A histidine on a strand of the HIT-like protein from Lactobacillaceae marked the site in this study. With a second histidine and an asparagine it formed a polar cluster, near a hydrophobic patch rich in isoleucine.

Target sequence: MDIFDKIIAGEIPSYKVYEDEDVLAFLDISQVTPGHTLVVPKKNVDNIFDYDEDTAKKVLLKLPVIARAIKASDDKITGLNIQSNNGPSAGQTVIHSHWHLIPRYDDDNLNSVLAPTIDNSAHFSSEQYQAIADSIASQF

Starting minibinder, 85 residues: GISPAMARIVRRLLAEAEEILRSYKGITRDERTFLHLFITFARHTLAKAETEESTEEERERADRETEEIARLFRRLARKVRERNQ

Structure prediction before any mutation:
């Protein structure tokens, strides 16, 4: 049982924004921007690599619904970042799938933090691109 | 509620979590999420320990569950301290 399980069970408090039989959405206390929300499946699944078709339908179909509610709550919201960290190298800290929905405001100046860019295209040939694509495609 | 021994541990870990948030650089987004969740958990757990009577079985269960979460926090705290050296 992890800390998200305790929130889902109501054993510790949270600021809930949406709940159904499949997901709980509540505010992330850090509030990267006002309205920063976590969407957590009630099923304890580690991350996206463990989603089967049923879990994917139940969780991913809720993201637009919740995103639209967040946007509708404040007319100053002009965008939204969605982030999920899957695995230790991606910074997943709690091994229970969760989705950050982070509202964006004009002039919030957070692109360097929320959408950093690295462009390594100069280091890749057409042959290298094709080899990478083939390697992934062969896993289906 | 948790035992007095576990409560002493939780109070110490709560103070450490608050210090990490206040003082450490390079805390990732998921780490901040966990730290705030842990602080909420610790405060709530300590409050229940002060106001609820528990059977020995209930106390032992609460201690085990709390230790599991404390273990996660200790792992995070170790990782953060190593990164900030």
């Amino acid at each position: 049982m992890d800390i998200f399980d305790k929130i889902i069970a109501g054993e510790i408090p949270s600021y809930k924004v949406y709940e159904d039989e499949d997901v709980l959405a509540f505010l992330d206390i850090s509030q990267v921007t006002p309205g920063h929300t976590l969407v957590v499946p009630k099923k304890n699944v580690d991350n996206i690599f463990d989603y089967d078709e049923d879990t994917a339908k139940k969780v991913l179909l809720k993201l637009p619904v919740i995103a639209r509610a967040i946007k509708a709550s404040d007319d100053k919201i002009t965008g939204l970042n969605i982030q999920s960290n899957n695995g230790p190298s991606a910074g997943q800290t709690v091994i229970h799938s969760h989705w950050h929905l982070i509202p964006r405001y004009d002039d919030d100046n957070l692109n360097s933090v929320l959408a950093p860019t690295i462009d390594n295209s100069a280091h890749f040939s057409s042959e290298q691109y094709q080899a990478i694509a083939d390697s992934i495609a062969s896993q289906f | 509620g948790i035992s007095p021994a576990m409560a002493r541990i939780v109070r110490r870990l709560l103070a450490e979590a608050e210090e990490i948030l206040r003082s450490y650089k390079g805390i990732t987004r998921d780490e901040r999420t966990f730290l705030h969740l842990f602080i909420t958990f610790a405060r709530h757990t300590l409050a229940k320990a002060e106001t609820e009577e528990s059977t020995e079985e209930e106390r032992e269960r609460a201690d085990r569950e709390t230790e599991e979460i404390a273990r996660l926090f200790r792992r995070l705290a170790r990782k953060v301290r190593e990164r900030n050296q």

The binder's second helix supplied most of the starting interface, running from the polar cluster (target Asn85, His98 and His100) to the hydrophobic patch (target Ile3, Phe4, Ile7 and Ile12). Its third helix met target Lys6. All structures were modelled, and each effect on binding was a computed judgment of the interface, not a measurement. Every mutant was made from the parent, the best design up to that point.

The mutant p.Phe34Tyr/p.Leu37Lys gave a large predicted loss. In the parent's second helix, Phe34 rested against target Thr93 and Val94, and Leu37 against target Ile3, Phe4 and Ile7. The mutant could not be placed reliably. Burying a charged lysine among hydrophobic side chains was a plausible cause, although the added tyrosine hydroxyl may have contributed.

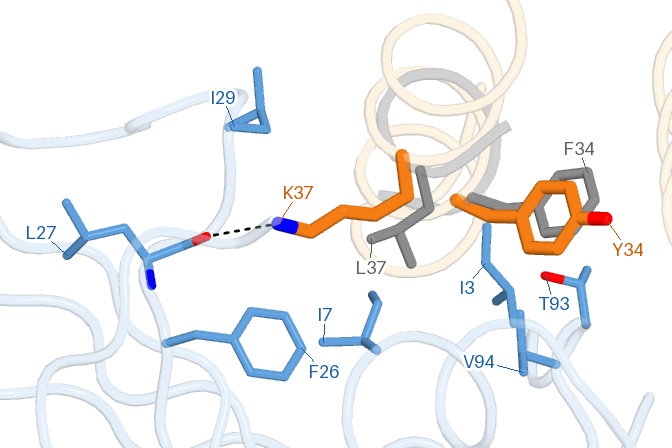
The p.Phe34Tyr/p.Leu37Lys mutations near target Ile3, Ile7, Thr93 and Val94, with old side chains gray, new ones orange and target residues blue. Here and below, any dashes link polar atoms that lie close in one sampled model; the text goes by what most predictions agree on, which may be fewer bonds.

With p.Asp30Tyr/p.Ile69Thr, predicted binding was far weaker. Binder Asp30 had hydrogen-bonded to the target's polar cluster and Thr93 backbone, while binder Ile69 lay against target Lys6. No dependable arrangement emerged for the mutant. An aromatic ring may have been too bulky for the space the aspartate had occupied.

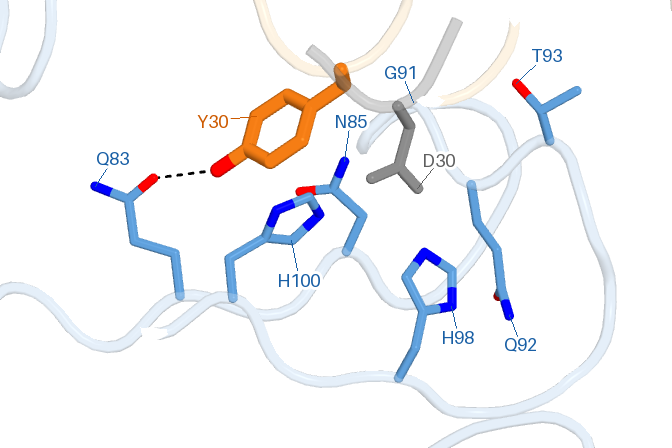
The p.Asp30Tyr mutation among target Asn85, His98 and His100.

The pair p.Glu68Ala/p.Ile69Ser was predicted to be harmful. On the binder's third helix, Ala68 gave up a glancing contact with target Met1, and Ser69 only grazed target Ile3 and Lys6, where isoleucine had leaned on the lysine. Binder Phe41 also lost target Ile3. The smaller side chains probably left this edge of the interface less well covered.

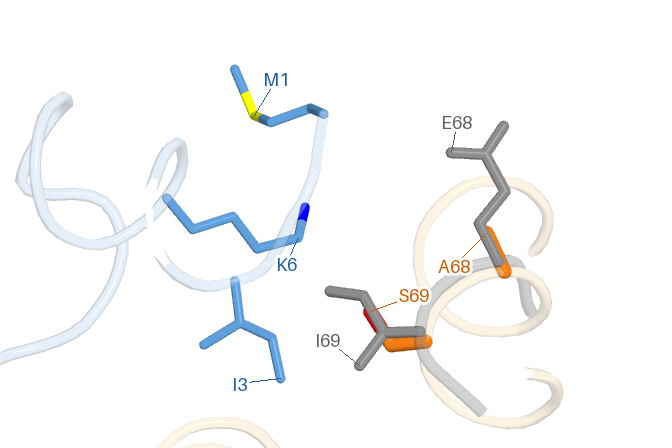
The p.Glu68Ala/p.Ile69Ser mutations beside target Met1, Ile3 and Lys6.

Predicted binding was sharply reduced by p.Thr33Tyr/p.His36Met. Binder Thr33 had hydrogen-bonded to target Asp28 and fitted against target Leu38, and binder His36 had covered target Ile29 and Ser30. The mutant's position was uncertain, so crowding by tyrosine in a space suited to threonine remained an inference.

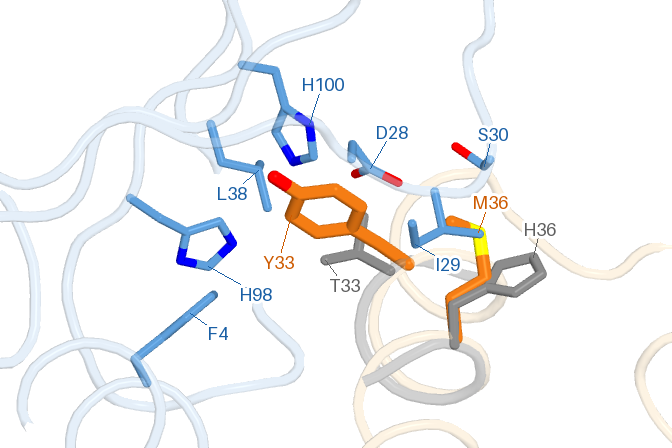
The p.Thr33Tyr/p.His36Met mutant laid onto the parent's pose, near target Asp28, Ile29, Ser30 and Leu38.

The mutant p.Thr28Tyr/p.Asp30Asn left predicted binding essentially unchanged, and the parent was kept. Binder position 28, in a loop, made no lasting target contact in either form. Binder Asn30 abandoned the aspartate's hydrogen bonds and bonded instead to the backbone of target Gly91, while several other contacts shifted. The bonds to the polar cluster thus appeared replaceable in this setting.

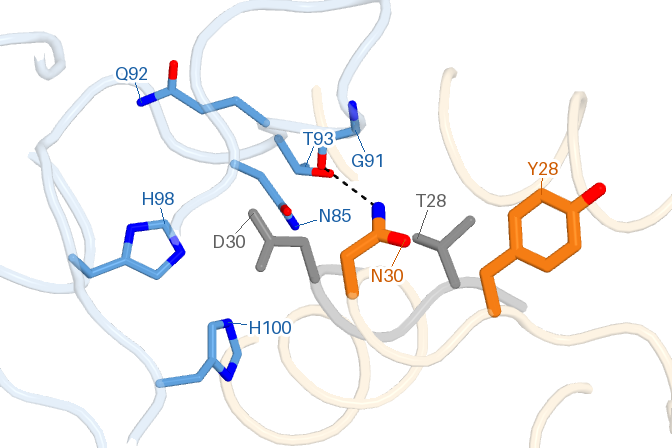
The p.Thr28Tyr/p.Asp30Asn mutations with target Asn85, Gly91, His98 and His100.

The pair p.Arg29Gln/p.Asp30Glu produced a predicted gain and became the parent. Binder Arg29 had lain along target His36, His100 and Ile102 and hydrogen-bonded to target Gln83; Gln29 bonded to target Ser30 instead. Binder Glu30 retained the bonds to the polar cluster, lost the one to the target's Thr93 backbone, and added contact with target Gly91. Its extra methylene may have positioned the carboxylate more comfortably, or removing arginine may have relieved crowding. Neither mutation was tested alone.

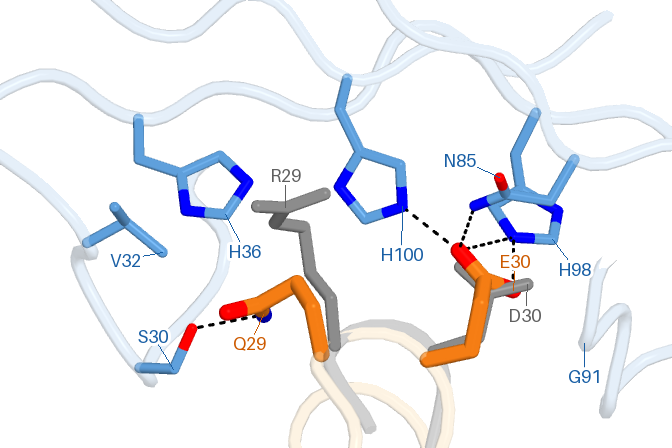
The p.Arg29Gln/p.Asp30Glu mutations among target Ser30, Asn85, His98 and His100.

With p.Ile9Ala/p.Ile20Val, predicted binding was improved, and both mutations were carried forward. These positions on the binder's first helix had no persistent contact with the target before or after. The contacts did not explain the gain, though smaller side chains might have altered how the helices settled together.

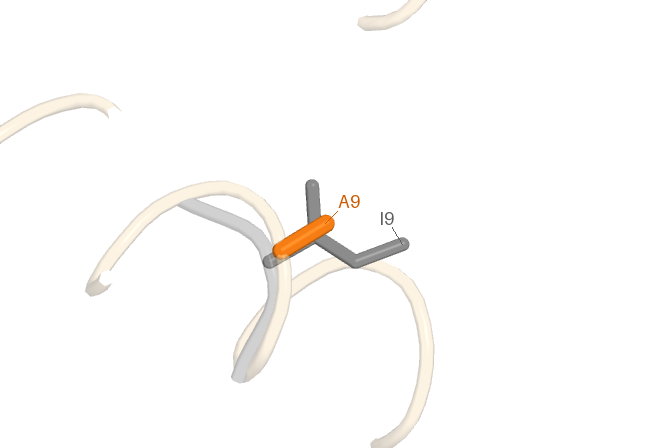
The p.Ile9Ala mutation, with no target residue close enough to draw.

The mutant p.Tyr24Phe/p.Leu72Met was predicted to destabilize the complex. Binder loop position 24 stayed clear of the target. On the third helix, Leu72 had touched target Thr93 and Val94, but Met72 kept only Val94, while binder Glu30 gained target Gln92. Flexible methionine may have fitted this target loop less snugly, or the missing tyrosine hydroxyl may have mattered within the binder.

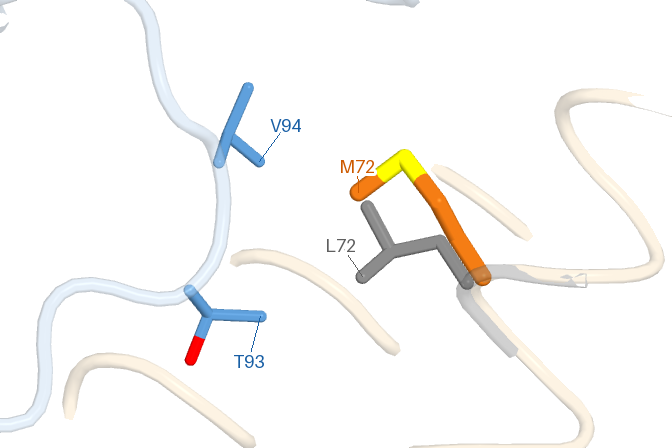
The p.Leu72Met mutation beside target Thr93 and Val94.

For p.Gln29His/p.Glu31Lys, the predicted loss was large. Binder Gln29 had hydrogen-bonded to target Ser30 and lain against target Val32 and His36, whereas binder Glu31 merely brushed target Thr93. Without a trustworthy model of the mutant complex, both the rigid ring and the charge reversal remained possible causes.

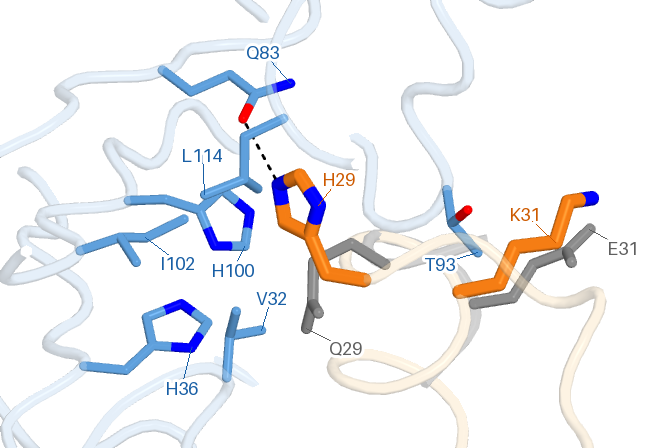
The p.Gln29His/p.Glu31Lys mutations with target Val32, His36 and Thr93.

The pair p.Glu31Tyr/p.His36Phe made predicted binding much weaker. Both binder positions kept their partners: Tyr31 skimmed target Thr93, and Phe36 covered target Ile29 and Ser30. Elsewhere, binder Glu30 gained target Gln92, but binder Gln29, Phe41 and Leu72 lost target His36, Ile3 and Val94, respectively. These scattered losses suggested that the binder sat slightly differently on the target.

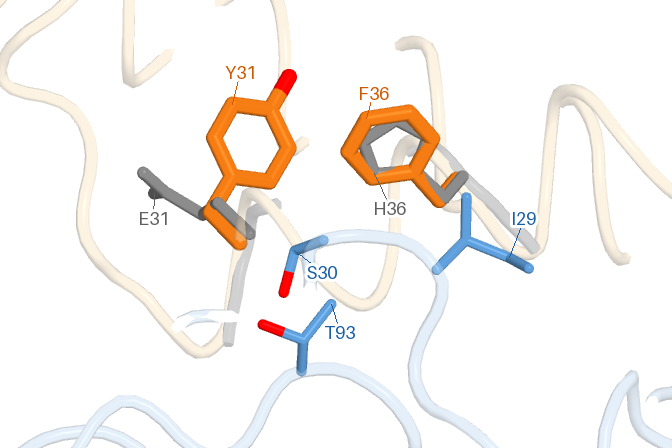
The p.Glu31Tyr/p.His36Phe mutations near target Ile29, Ser30 and Thr93.

The mutant p.Glu19Arg/p.Arg75Asp/p.Leu76Val was predicted to stabilize the complex and became the parent. Binder positions 19, on the first helix, and 75, on the third, lay off the interface, and Val76 grazed target Thr93 as leucine had. Binder Glu30 gained target Gln92, and binder Gln29 lost target His36. Both shifts had also appeared in the preceding, unfavorable mutant, so the contacts left this gain unexplained.

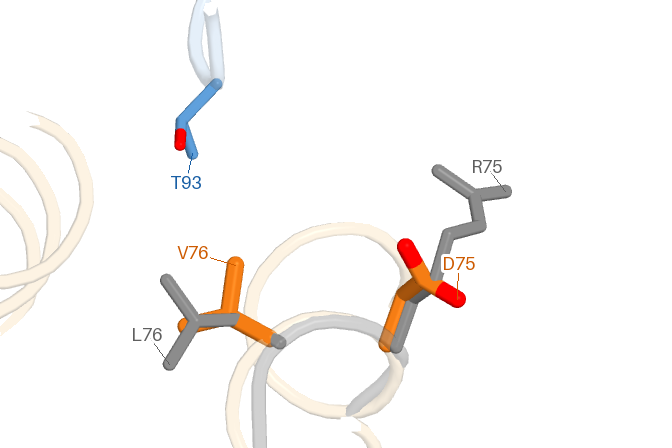
The p.Arg75Asp/p.Leu76Val mutations with target Thr93.

With p.His36Ser/p.Phe38Val, predicted binding was reduced. Binder Ser36 still reached target Ile29 but no longer Ser30. Binder Val38, like the phenylalanine, made only marginal contact with target Ile3, and binder Phe41 lost that residue. Binder Glu65 gained packing against target Lys6, which apparently did not make up for the lost coverage.

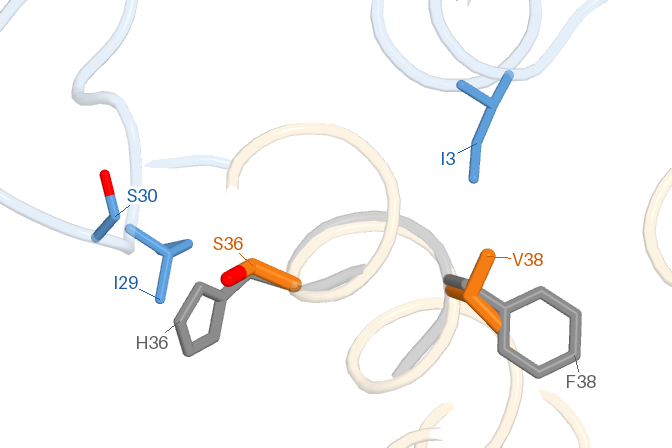
The p.His36Ser/p.Phe38Val mutations beside target Ile3, Ile29 and Ser30.

The pair p.Phe34Asp/p.His44Phe brought a predicted loss. Binder Asp34 exchanged packing against target Thr93 and Val94 for a hydrogen bond to Thr93. Binder His44 had bonded to the backbone of target Glu11 and touched Ile12 and Pro13; Phe44 lay against Glu11 and Pro13, but its ring could not supply that bond. Either the lost hydrophobic cover or the lost backbone bond could have been responsible.

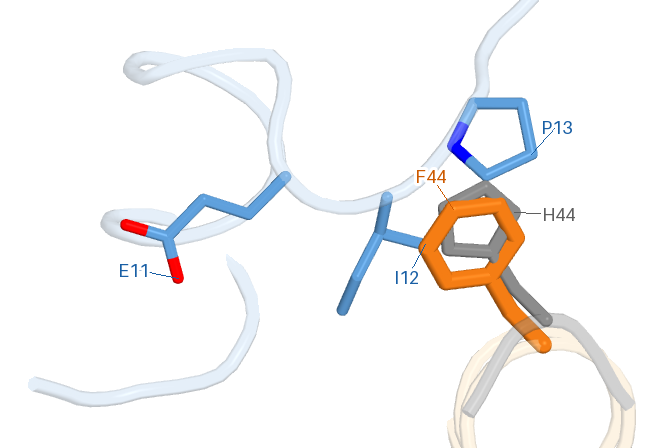
The p.His44Phe mutation beside target Glu11, Ile12 and Pro13.

The mutant p.Thr33Asp/p.Leu37Tyr/p.Ile69Glu was predicted to be very harmful. Binder Tyr37 reached beyond target Ile3 and Phe4 to Ile7, Phe26, Ile29 and Leu38, and hydrogen-bonded to the target's Leu27 backbone. However, binder Asp33, although bonded to target Ser30, replaced a hydrogen bond to target Asp28 with a close approach of like charges. Binder Glu69 kept target Ile3 but lost Lys6. Repulsion or crowding probably outweighed the additional contacts.

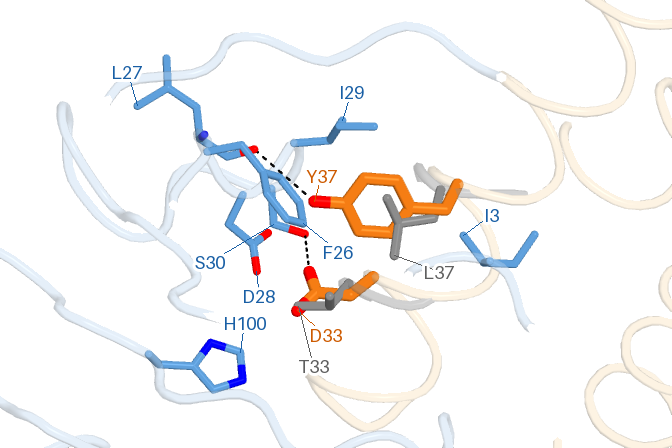
The p.Thr33Asp/p.Leu37Tyr mutations among target Phe26, Leu27, Asp28 and Ser30.

For p.Gln29Phe/p.Glu68His, predicted binding was weaker. Binder Phe29 gave up the hydrogen bond to target Ser30 and spread over target Val32, His36, Gln83, His100 and Ile102, much where arginine had lain. Binder His68 still only brushed target Met1, and binder Glu30 lost target Gln92. Covering polar groups without offering them hydrogen bonds may have cost more than the packing returned.

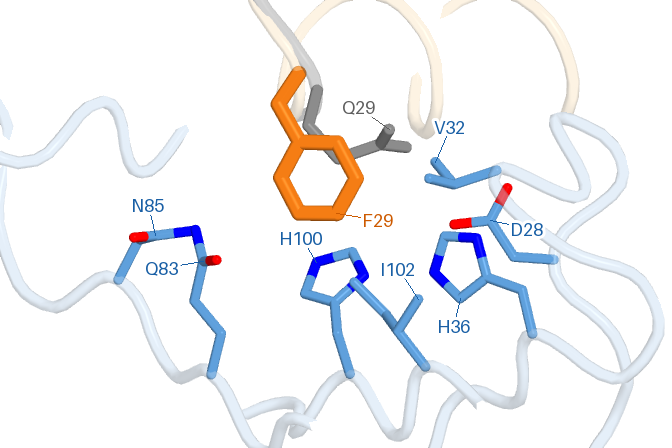
The p.Gln29Phe mutation among target Val32, His36, Gln83, His100 and Ile102.

The pair p.Glu31Met/p.Leu37Ile was predicted to destabilize the complex greatly. Binder Met31 remained at the fringe of target Thr93, and binder Ile37 added target Ile7 to Ile3 and Phe4. Binder Glu30 lost target Gln92, and binder Phe41 lost target Ile3. These modest shifts hardly accounted for the result; a beta-branched side chain in the helix, or removal of the charge at position 31, may have contributed.

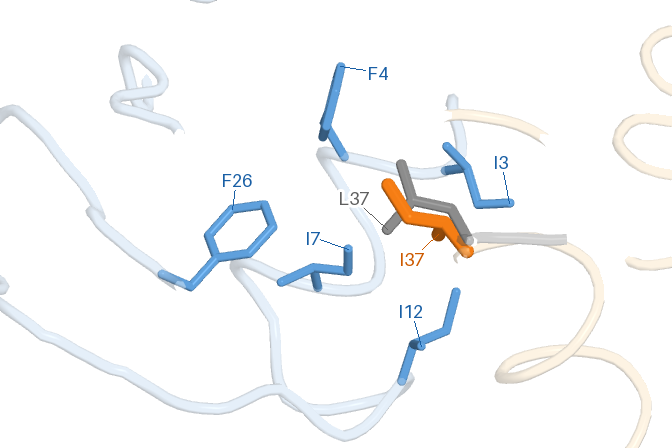
The p.Leu37Ile mutation among target Ile3, Phe4 and Ile7.

The best design overall carried p.Ile9Ala/p.Glu19Arg/p.Ile20Val/p.Arg29Gln/p.Asp30Glu/p.Arg75Asp/p.Leu76Val. Its predicted binding was far stronger than that of the starting design, and its interface was modelled with confidence.

Final sequence: GISPAMARAVRRLLAEAERVLRSYKGITQEERTFLHLFITFARHTLAKAETEESTEEERERADRETEEIARLFRDVARKVRERNQ

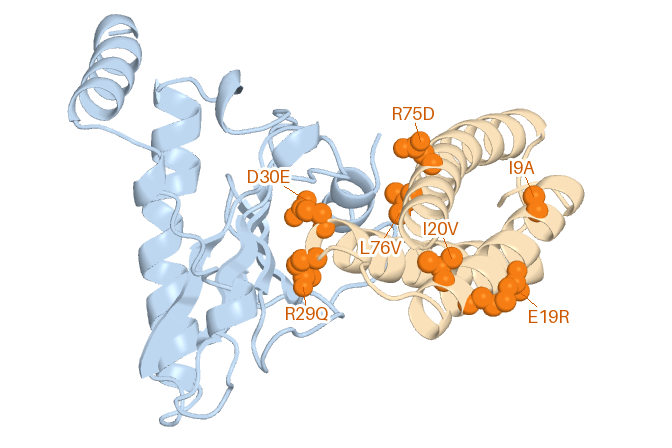
The whole final complex, with the target pale blue, the binder pale orange and side chains that differ from the start as orange spheres.

The predictions favored a binder helix with polar side chains at the histidine end of the site and hydrophobic ones over the isoleucine patch. At the polar end they favored glutamine at binder position 29 for target Ser30, glutamate at 30 for target Asn85, His98 and His100, and a small, neutral threonine at 33 for target Asp28. The hydrophobic contacts came from binder Phe34 and Leu72 near target Val94, and binder Leu37, Phe41 and Ile69 around target Ile3. Binder His36 covered target Ile29 and Ser30, binder Thr40 met target Pro13, binder His44 bonded to the target's Glu11 backbone, and binder Glu65 formed a salt bridge with target Lys6.

The predictions disfavored mutants with rings at binder positions 29, 30 or 33, an acid facing target Asp28, a polar residue at 69, or any tested replacement of binder Glu31, Phe34, His36 or Leu37. Because mutations always came in groups, these preferences were inferred rather than isolated. Wider contact did not guarantee a predicted gain, and positions away from the interface were also worth varying.